The starting design was an antibody Fv directed at a bacterial four-helix bundle protein, and it sat against the target's helices using its heavy-chain loops. Nothing was measured in the lab: every structure and outcome here was computed.

Target sequence: MISYQINKSATSQAGNYRAACRTRSGAEFISKISIVVEEADETCFWLEMLFEAQLIDVETFQKLFKESEELLSIFSTARKNAKLNK

Starting design: VH: EVQLVQSGAEVKKPGESLKISCRGSGYYFLSYWIGWVRQMPGKGLEWMGIIKPDDSDTRYSPSFQGQVTISADKSINTAYLQWSSLKASDTAMYYCARGKYDYVYDNLYFDYWGQGTLVTVSS VL: DIQMTQSPSSLSASVGDRVTITCRASQSDDLELNWYQQKPGKTPKLLIYATDKLQSGVPSRFSGSGSGTDFTLTISSLQPEDFATYYCQQFDDDFRISFGQGTKVEIK

Structure prediction before any mutation:
Amino acid sequence: MISYQINKSATSQAGNYRAACRTRSGAEFISKISIVVEEADETCFWLEMLFEAQLIDVETFQKLFKESEELLSIFSTARKNAKLNK
Amino acid sequence: EVQLVQSGAEVKKPGESLKISCRGSGYYFLSYWIGWVRQMPGKGLEWMGIIKPDDSDTRYSPSFQGQVTISADKSINTAYLQWSSLKASDTAMYYCARGKYDYVYDNLYFDYWGQGTLVTVSS
Amino acid sequence: DIQMTQSPSSLSASVGDRVTITCRASQSDDLELNWYQQKPGKTPKLLIYATDKLQSGVPSRFSGSGSGTDFTLTISSLQPEDFATYYCQQFDDDFRISFGQGTKVEIK
């Protein structure tokens, strides 16, 4: 269940990021990348829930959360830059 | 249950040093920021600075840059605020607060607060 | 830095009144505002984050709105426990934070 949710989120992020990269306008890119940002945020949320429920240990949480938050930061920065450049 | 527990009240003289603490529990300490907020008697809230304990990324308000040091010891889930030389004008209540950065809205807000540490500096 | 100006500085109201507090930013920068309540002698408490999102456990009579430079906290029907000081707080691109000067809501 938990592993399936994380894998589903990662697959959706990759697909939506590729779609954003193929857009023809700044507005379309912003719309597509916003979906990716929300999905990446959801992944971070699920990892926190797993840790707080003691379903993963602190070492596993630290590794996965750090990677997920780094991706979230990258996607959020891409959206921010697109909003500035239009 | 998320808790931020601060060290007790301090009575100091001008020129003395001081280090006050804020210990977080009930959450993963390294995934959040800790902010420090001053409230002088009868006055409003003033942001002093913020630290991410994971990598010690520290940001200061321009009004407090060089006036205080913010630090953290992640091995004991604790953040610190310290002065090398206190002034009477440092008399205030000092709050720590847990800061959540929200990438979706590019926003940071303080969702849990410590009980405050009253610092009194008088001769 | 973005400065936040709250108005009014204080107001008197009766239980059941609709109360509106405004916060104006010195610059427009795609801001989201956060709102806090502080009762006398107590620690601040988050009410609203990201302009209009209600924090868990906060009564639905509290609401937030706004965009650009103008933001509003509304209490639809003031209750006895709502007499407090309210602060807005902004966060900008440079990881800078500031609070409004506060609005004291008092018993009429």

Numbering runs sequentially along each chain rather than by an antibody scheme. In CDR-H1, heavy Tyr28 lay against target Phe51, Phe61 and Gln62, and heavy Ser31 against Phe65. Heavy Lys52 in CDR-H2 paired with target Glu69, while CDR-H3 reached from Glu38 and Asp41 across to Lys80. Each variant was built on the baseline, the best design up to that point, and compared with it.

Heavy Y103I replaced a CDR-H3 tyrosine that rested on target Glu69, Leu72, Ser73 and Ser76 and made backbone hydrogen bonds to Ser76 and Arg79. The variant was predicted to bind far worse and was dropped. It could not be placed reliably on the target. A short, branched isoleucine probably could not cover the stretch of helix that the ring had spanned.

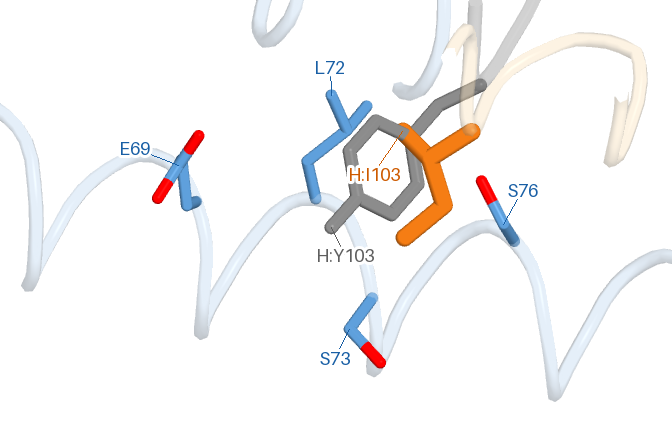
Heavy Y103I near target Glu69, Leu72, Ser73 and Ser76, with the old side chain gray, the new one orange and target residues blue. Only one of the repeated predictions is pictured each time, with dashes for its possible hydrogen bonds; the description keeps to bonds found in a majority of the models.

Heavy Y32R changed a CDR-H1 tyrosine that hydrogen-bonded to target Glu48. Predicted affinity increased, and this became the baseline. Arg32 formed a salt bridge with the same glutamate, so the gain plausibly came from giving an acidic residue a positively charged partner.

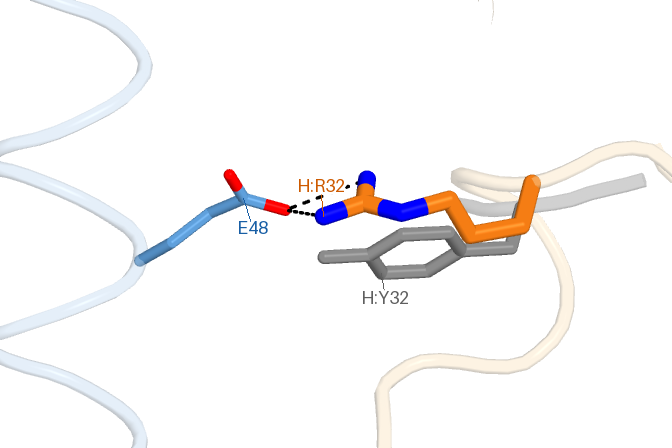
Heavy Y32R beside target Glu48.

Heavy V104D altered a CDR-H3 valine that sat against target Glu38 and Asp41, its backbone hydrogen-bonded to Arg79. With this mutation the binder was expected to bind far less avidly, and it was set aside. No dependable bound structure emerged. Placing a carboxylate beside acidic target residues most likely caused repulsion.

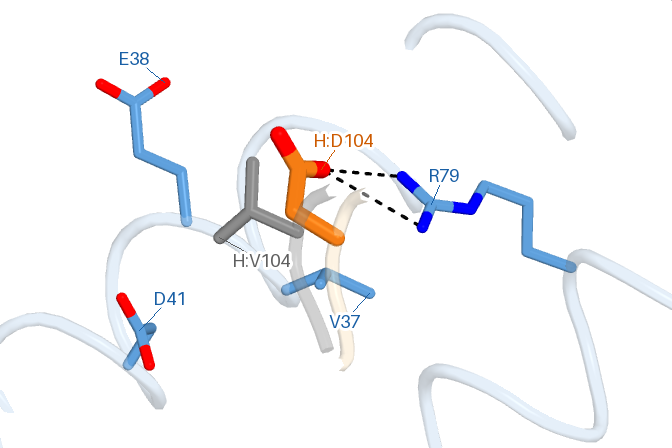
Heavy V104D among target Val37, Glu38, Asp41 and Arg79.

Heavy Y27V shortened a CDR-H1 residue that had no stable contact with the target. The variant was predicted to bind about equally well, so the baseline stood. Val27 now met target Phe51, while heavy Tyr28 traded Gln62 for Glu52. The loop appeared to have rearranged its contacts without a net benefit.

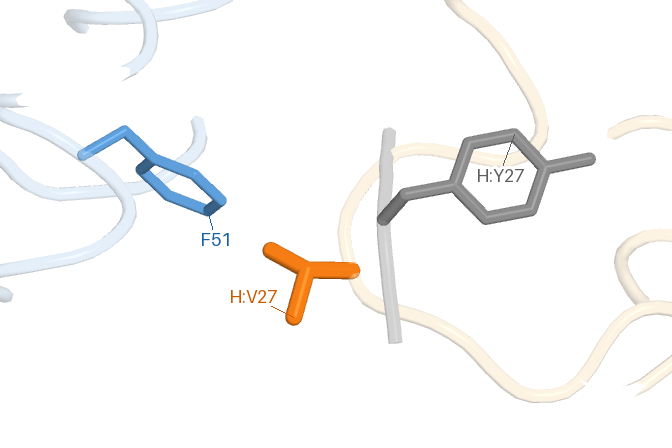
Heavy Y27V next to target Phe51.

Heavy Y27V was then paired with heavy L108F in CDR-H3, where the leucine likewise made no lasting contact. Computed affinity rose, and both mutations were carried forward. Val27 lay against target Phe51 and Glu52, and heavy Leu30 gained Phe51 and Phe61. Heavy Tyr28 picked up Glu48 while leaving Phe61 and Gln62, and heavy Asp102 was no longer unfavorably close to target Asp41. Since Y27V alone had been neutral, L108F seemed to matter, by itself or in combination. Phe108 stayed off the target, so any effect was presumably indirect, perhaps through loop shape.

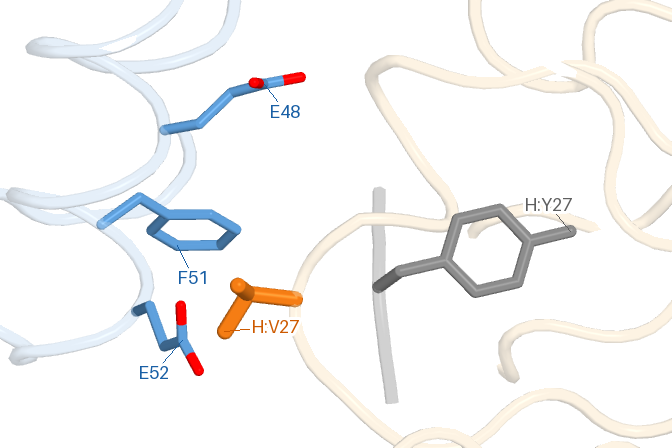
Heavy Y27V with target Glu48, Phe51 and Glu52.

The next variant combined heavy V27Y, Y28F, L30M and Y101D. In the baseline, Val27 touched target Phe51 and Glu52, Tyr28 touched Glu48 and hydrogen-bonded to Glu52, and Leu30 covered Phe51, Phe61 and Gln62. Tyr101 had no persistent partner. This binder was modelled to hold the target less avidly and was not kept.

Phe28 moved onto target Phe51, Phe61 and Gln62, Met30 retained only Gln62, Tyr27 just grazed Glu52, and Asp101 remained free. Heavy Asp106 gained salt bridges to target Arg79 and Lys83, but hydrogen bonds from heavy Asp54 to Gln62 and heavy Tyr103 to Glu69 disappeared. The loss of polar contacts may have contributed, though no single mutation could be blamed.

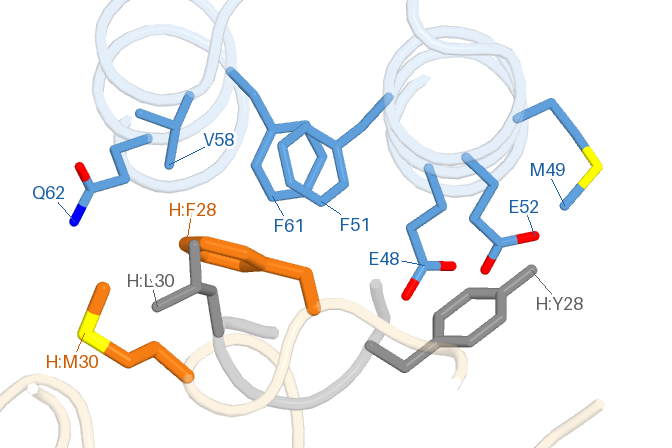
Heavy Y28F and L30M with target Glu48, Met49, Phe51, Glu52, Val58, Phe61 and Gln62.

Heavy Y105N replaced a CDR-H3 tyrosine that only brushed target Arg79. The variant was predicted to bind better and took over as the baseline. Asn105 was just as peripheral, but neighboring heavy Asp106 switched its salt bridge from target Lys80 to Arg79 and added a hydrogen bond to Ser76. The smaller residue may have let the loop settle more favorably.

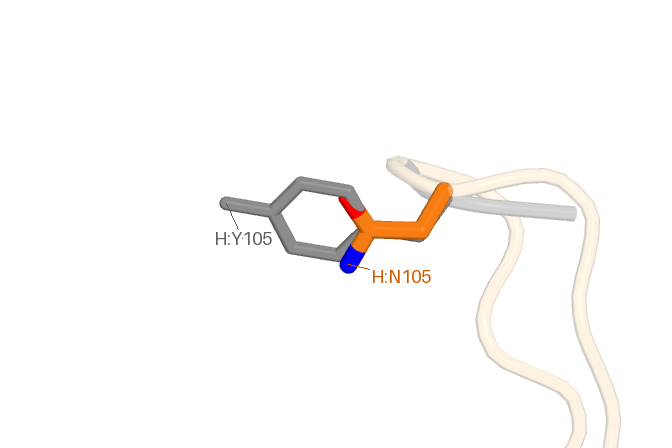
Heavy Y105N, with no target residue close enough to be drawn.

Light I97L exchanged a CDR-L3 residue that made no consistent target contact. Predicted affinity roughly matched the baseline, which was retained. Leu97 also stayed clear of the target, as might be expected of a conservative swap outside the interface.

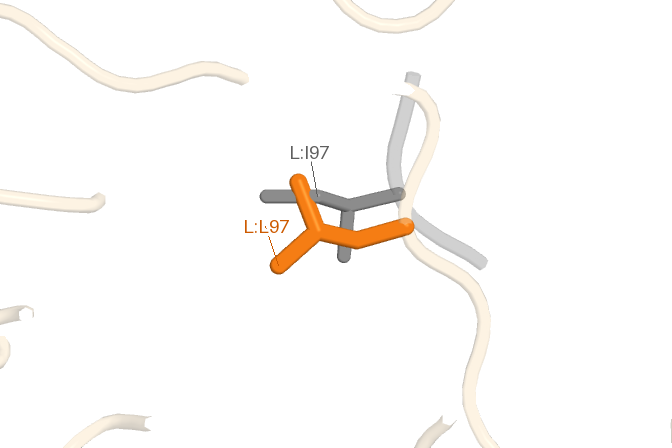
Light I97L, with no target residue near enough to be shown.

Heavy R32F replaced the arginine that paired with target Glu48. With this mutation the binder was expected to bind much less avidly, and it was discarded. Phe32 only skimmed target Glu48 and Phe65. Heavy Tyr28 lost Glu48, and heavy Leu30 came away from Phe51 and Phe61. In this version of the loop, the ring apparently found too little packing to make up for the salt bridge.

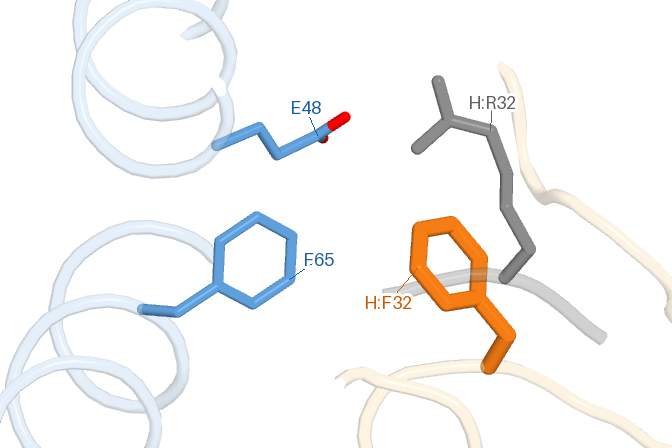
Heavy R32F near target Glu48 and Phe65.

Heavy R32M put a flexible, uncharged side chain in place of the same Glu48 partner. The variant was predicted to bind far worse, leaving the baseline unchanged. Met32 found no lasting contact, heavy Ser31 lost its hold on target Glu48, and heavy Leu30 left Phe51. A new salt bridge from heavy Asp54 to target Lys66 did not compensate. Again the charge seemed to have been given up with nothing equivalent in its place.

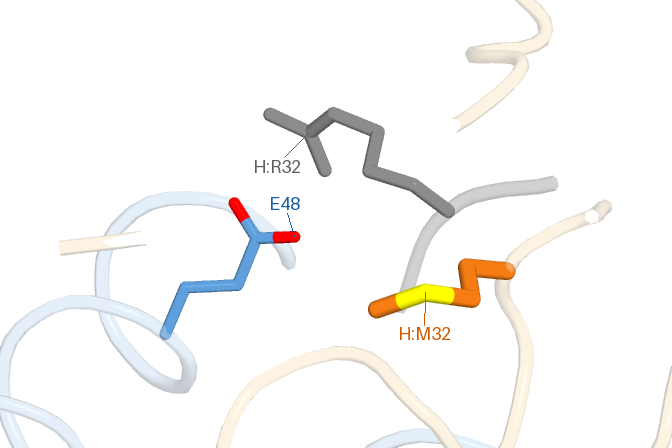
Heavy R32M beside target Glu48.

Heavy R32F was next combined with light T51D in CDR-L2. The arginine had bridged to target Glu48, while the threonine had no regular contact. Computed affinity fell sharply, and neither mutation was adopted. Phe32 rested on target Phe65, and heavy Tyr28 gained packing and a hydrogen bond at Glu52. However, heavy Leu30 lost Phe51 and Phe61, and heavy Ser31 lost its hydrogen bond to Glu48. Light Asp51 did not engage the target and offered no evident rescue.

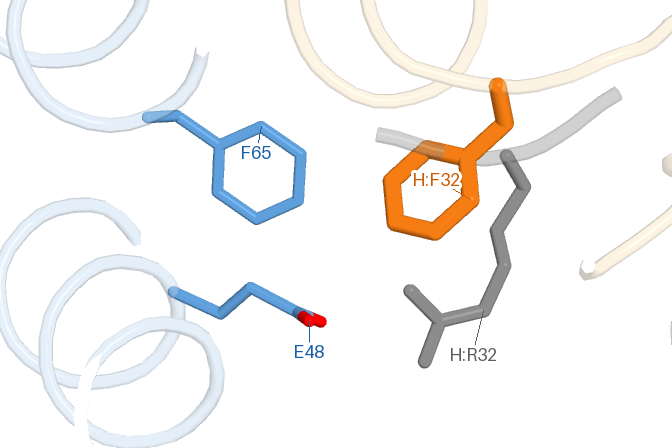
Heavy R32F, from the variant that also carried light T51D, with target Glu48 and Phe65.

Another variant joined heavy L30G, R32F and D106E with light T51D. Beforehand, Leu30 lay on target Phe51 and Phe61, Arg32 paired with Glu48, and Asp106 bonded to Ser76 and Arg79, while light Thr51 was uninvolved. This binder was expected to bind more avidly, and the whole set entered the baseline.

Gly30 and light Asp51 made no stable contacts, but Phe32 now nestled against target Glu48, Phe61 and Phe65, and Glu106 formed salt bridges with Arg79 and Lys83. Heavy Glu1 and Val2 added backbone hydrogen bonds to target Glu52, while heavy Tyr28 and Ser31 released Glu48. Because R32F with T51D had fared badly, the reversal pointed to L30G, D106E or both. Removing the leucine may have opened Phe61 to the ring, and the longer glutamate may have reached the basic residues more easily, but these effects were not separated.

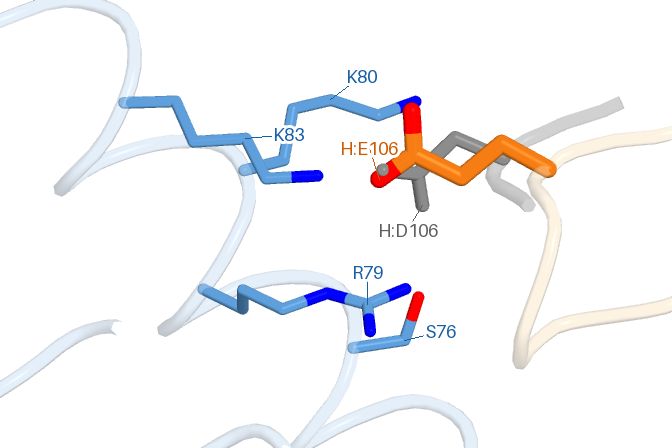
Heavy D106E with target Ser76, Arg79, Lys80 and Lys83.

Heavy V104Q revisited the valine lying against target Glu38 and Asp41, with its backbone bonded to Arg79. The variant was predicted to bind worse and was dropped. Gln104 preserved these interactions and even added a hydrogen bond to Asp41, so the contacts did not explain the decline. Together with V104D, it suggested that a compact, nonpolar side chain suited this spot.

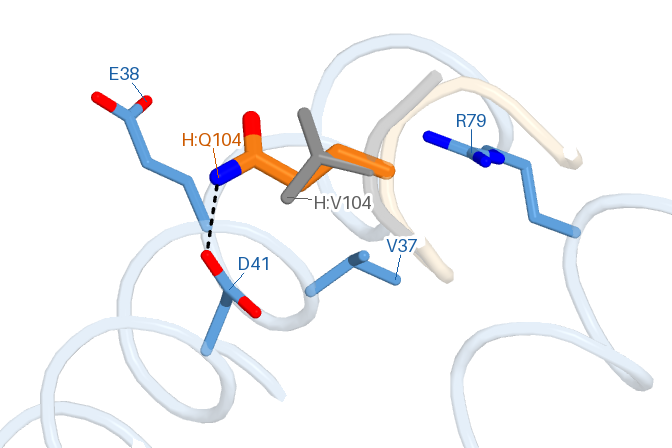
Heavy V104Q among target Val37, Glu38, Asp41 and Arg79.

Heavy F32E and Y103L were made together. Phe32 had contacted target Glu48, Phe61 and Phe65, while Tyr103 spanned Glu69, Leu72, Ser73 and Ser76 and hydrogen-bonded to Glu69. Modelled affinity decreased steeply, and the baseline stayed. Glu32 brought a negative charge close to target Glu48. Leu103 kept Leu72, Ser76 and the backbone bond to Arg79, but lost Glu69 and Ser73. The start of the heavy chain also left target Glu52, although light Asp93 gained contact with Lys80. Both repulsion and reduced coverage were plausible causes.

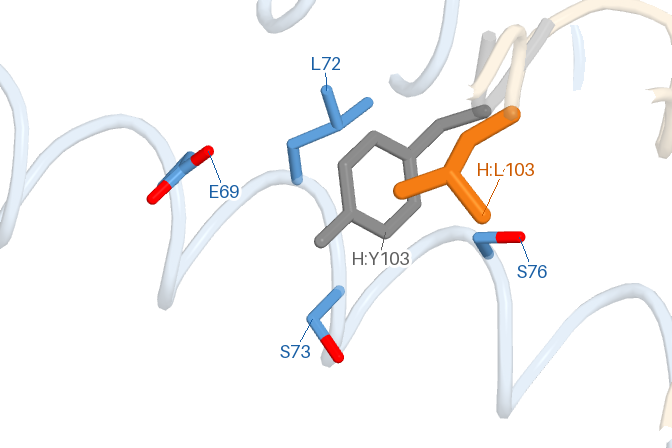
Heavy Y103L with target Glu69, Leu72, Ser73 and Ser76.

Heavy Y101K changed a CDR-H3 tyrosine that made only glancing contact with target Lys80. With this mutation the binder was expected to bind much as before, and it was not adopted. Lys101 had no stable partner, suggesting that this side chain contributed little directly.

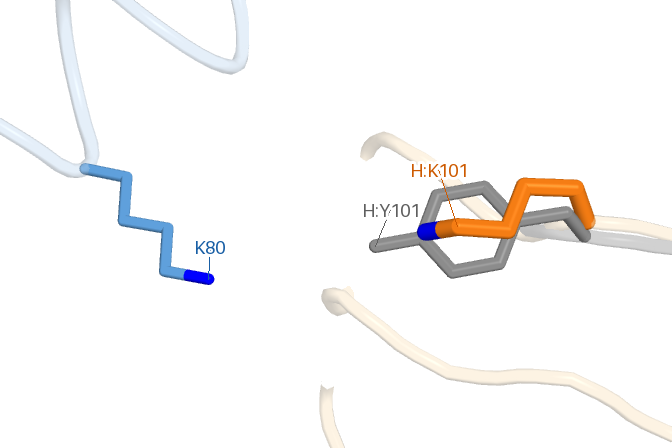
Heavy Y101K near target Lys80.

The best design overall was the baseline established by heavy L30G, R32F and D106E with light T51D. Relative to the start, it carried heavy Y27V, L30G, Y32F, Y105N, D106E and L108F, plus light T51D. Its interface was modelled with confidence, and it was predicted to bind far better than the starting design.

Final design: VH: EVQLVQSGAEVKKPGESLKISCRGSGVYFGSFWIGWVRQMPGKGLEWMGIIKPDDSDTRYSPSFQGQVTISADKSINTAYLQWSSLKASDTAMYYCARGKYDYVNENFYFDYWGQGTLVTVSS VL: DIQMTQSPSSLSASVGDRVTITCRASQSDDLELNWYQQKPGKTPKLLIYADDKLQSGVPSRFSGSGSGTDFTLTISSLQPEDFATYYCQQFDDDFRISFGQGTKVEIK

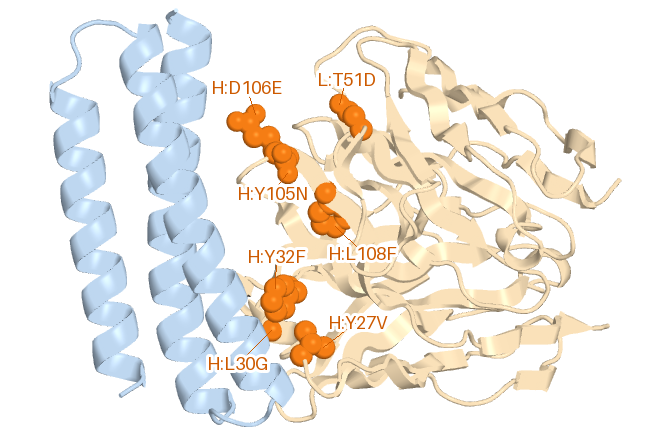
The whole final complex, with the target pale blue, the binder pale orange and side chains that differ from the start shown as orange spheres.

Overall, the predictions favored aromatic packing along the target's helices, flanked by complementary charges. Heavy Tyr103 covered target Glu69, Leu72, Ser73 and Ser76, and compact heavy Val104 sat beside Glu38 and Asp41, with both backbones bonded to Arg79. Heavy Tyr28 and Phe32 shared the hydrophobic patch of target Phe51, Val58, Phe61 and Phe65. Heavy position 32 did well with either an arginine paired to target Glu48 or a well-seated phenylalanine, the latter only in the variant that also introduced Gly30 and Glu106.

In the final model, basic heavy Arg98 and Lys100 met target Glu48, heavy Lys52 met Glu69, and the heavy-chain N-terminus bonded to Glu52. Acidic heavy Glu106 paired with target Arg79 and Lys83, and light Asp93 with Lys80. The predictions argued against aliphatic replacements for heavy Tyr103, polar residues at heavy position 104, acidic side chains facing target Glu38, Asp41 or Glu48, and giving up a salt bridge without good packing to replace it.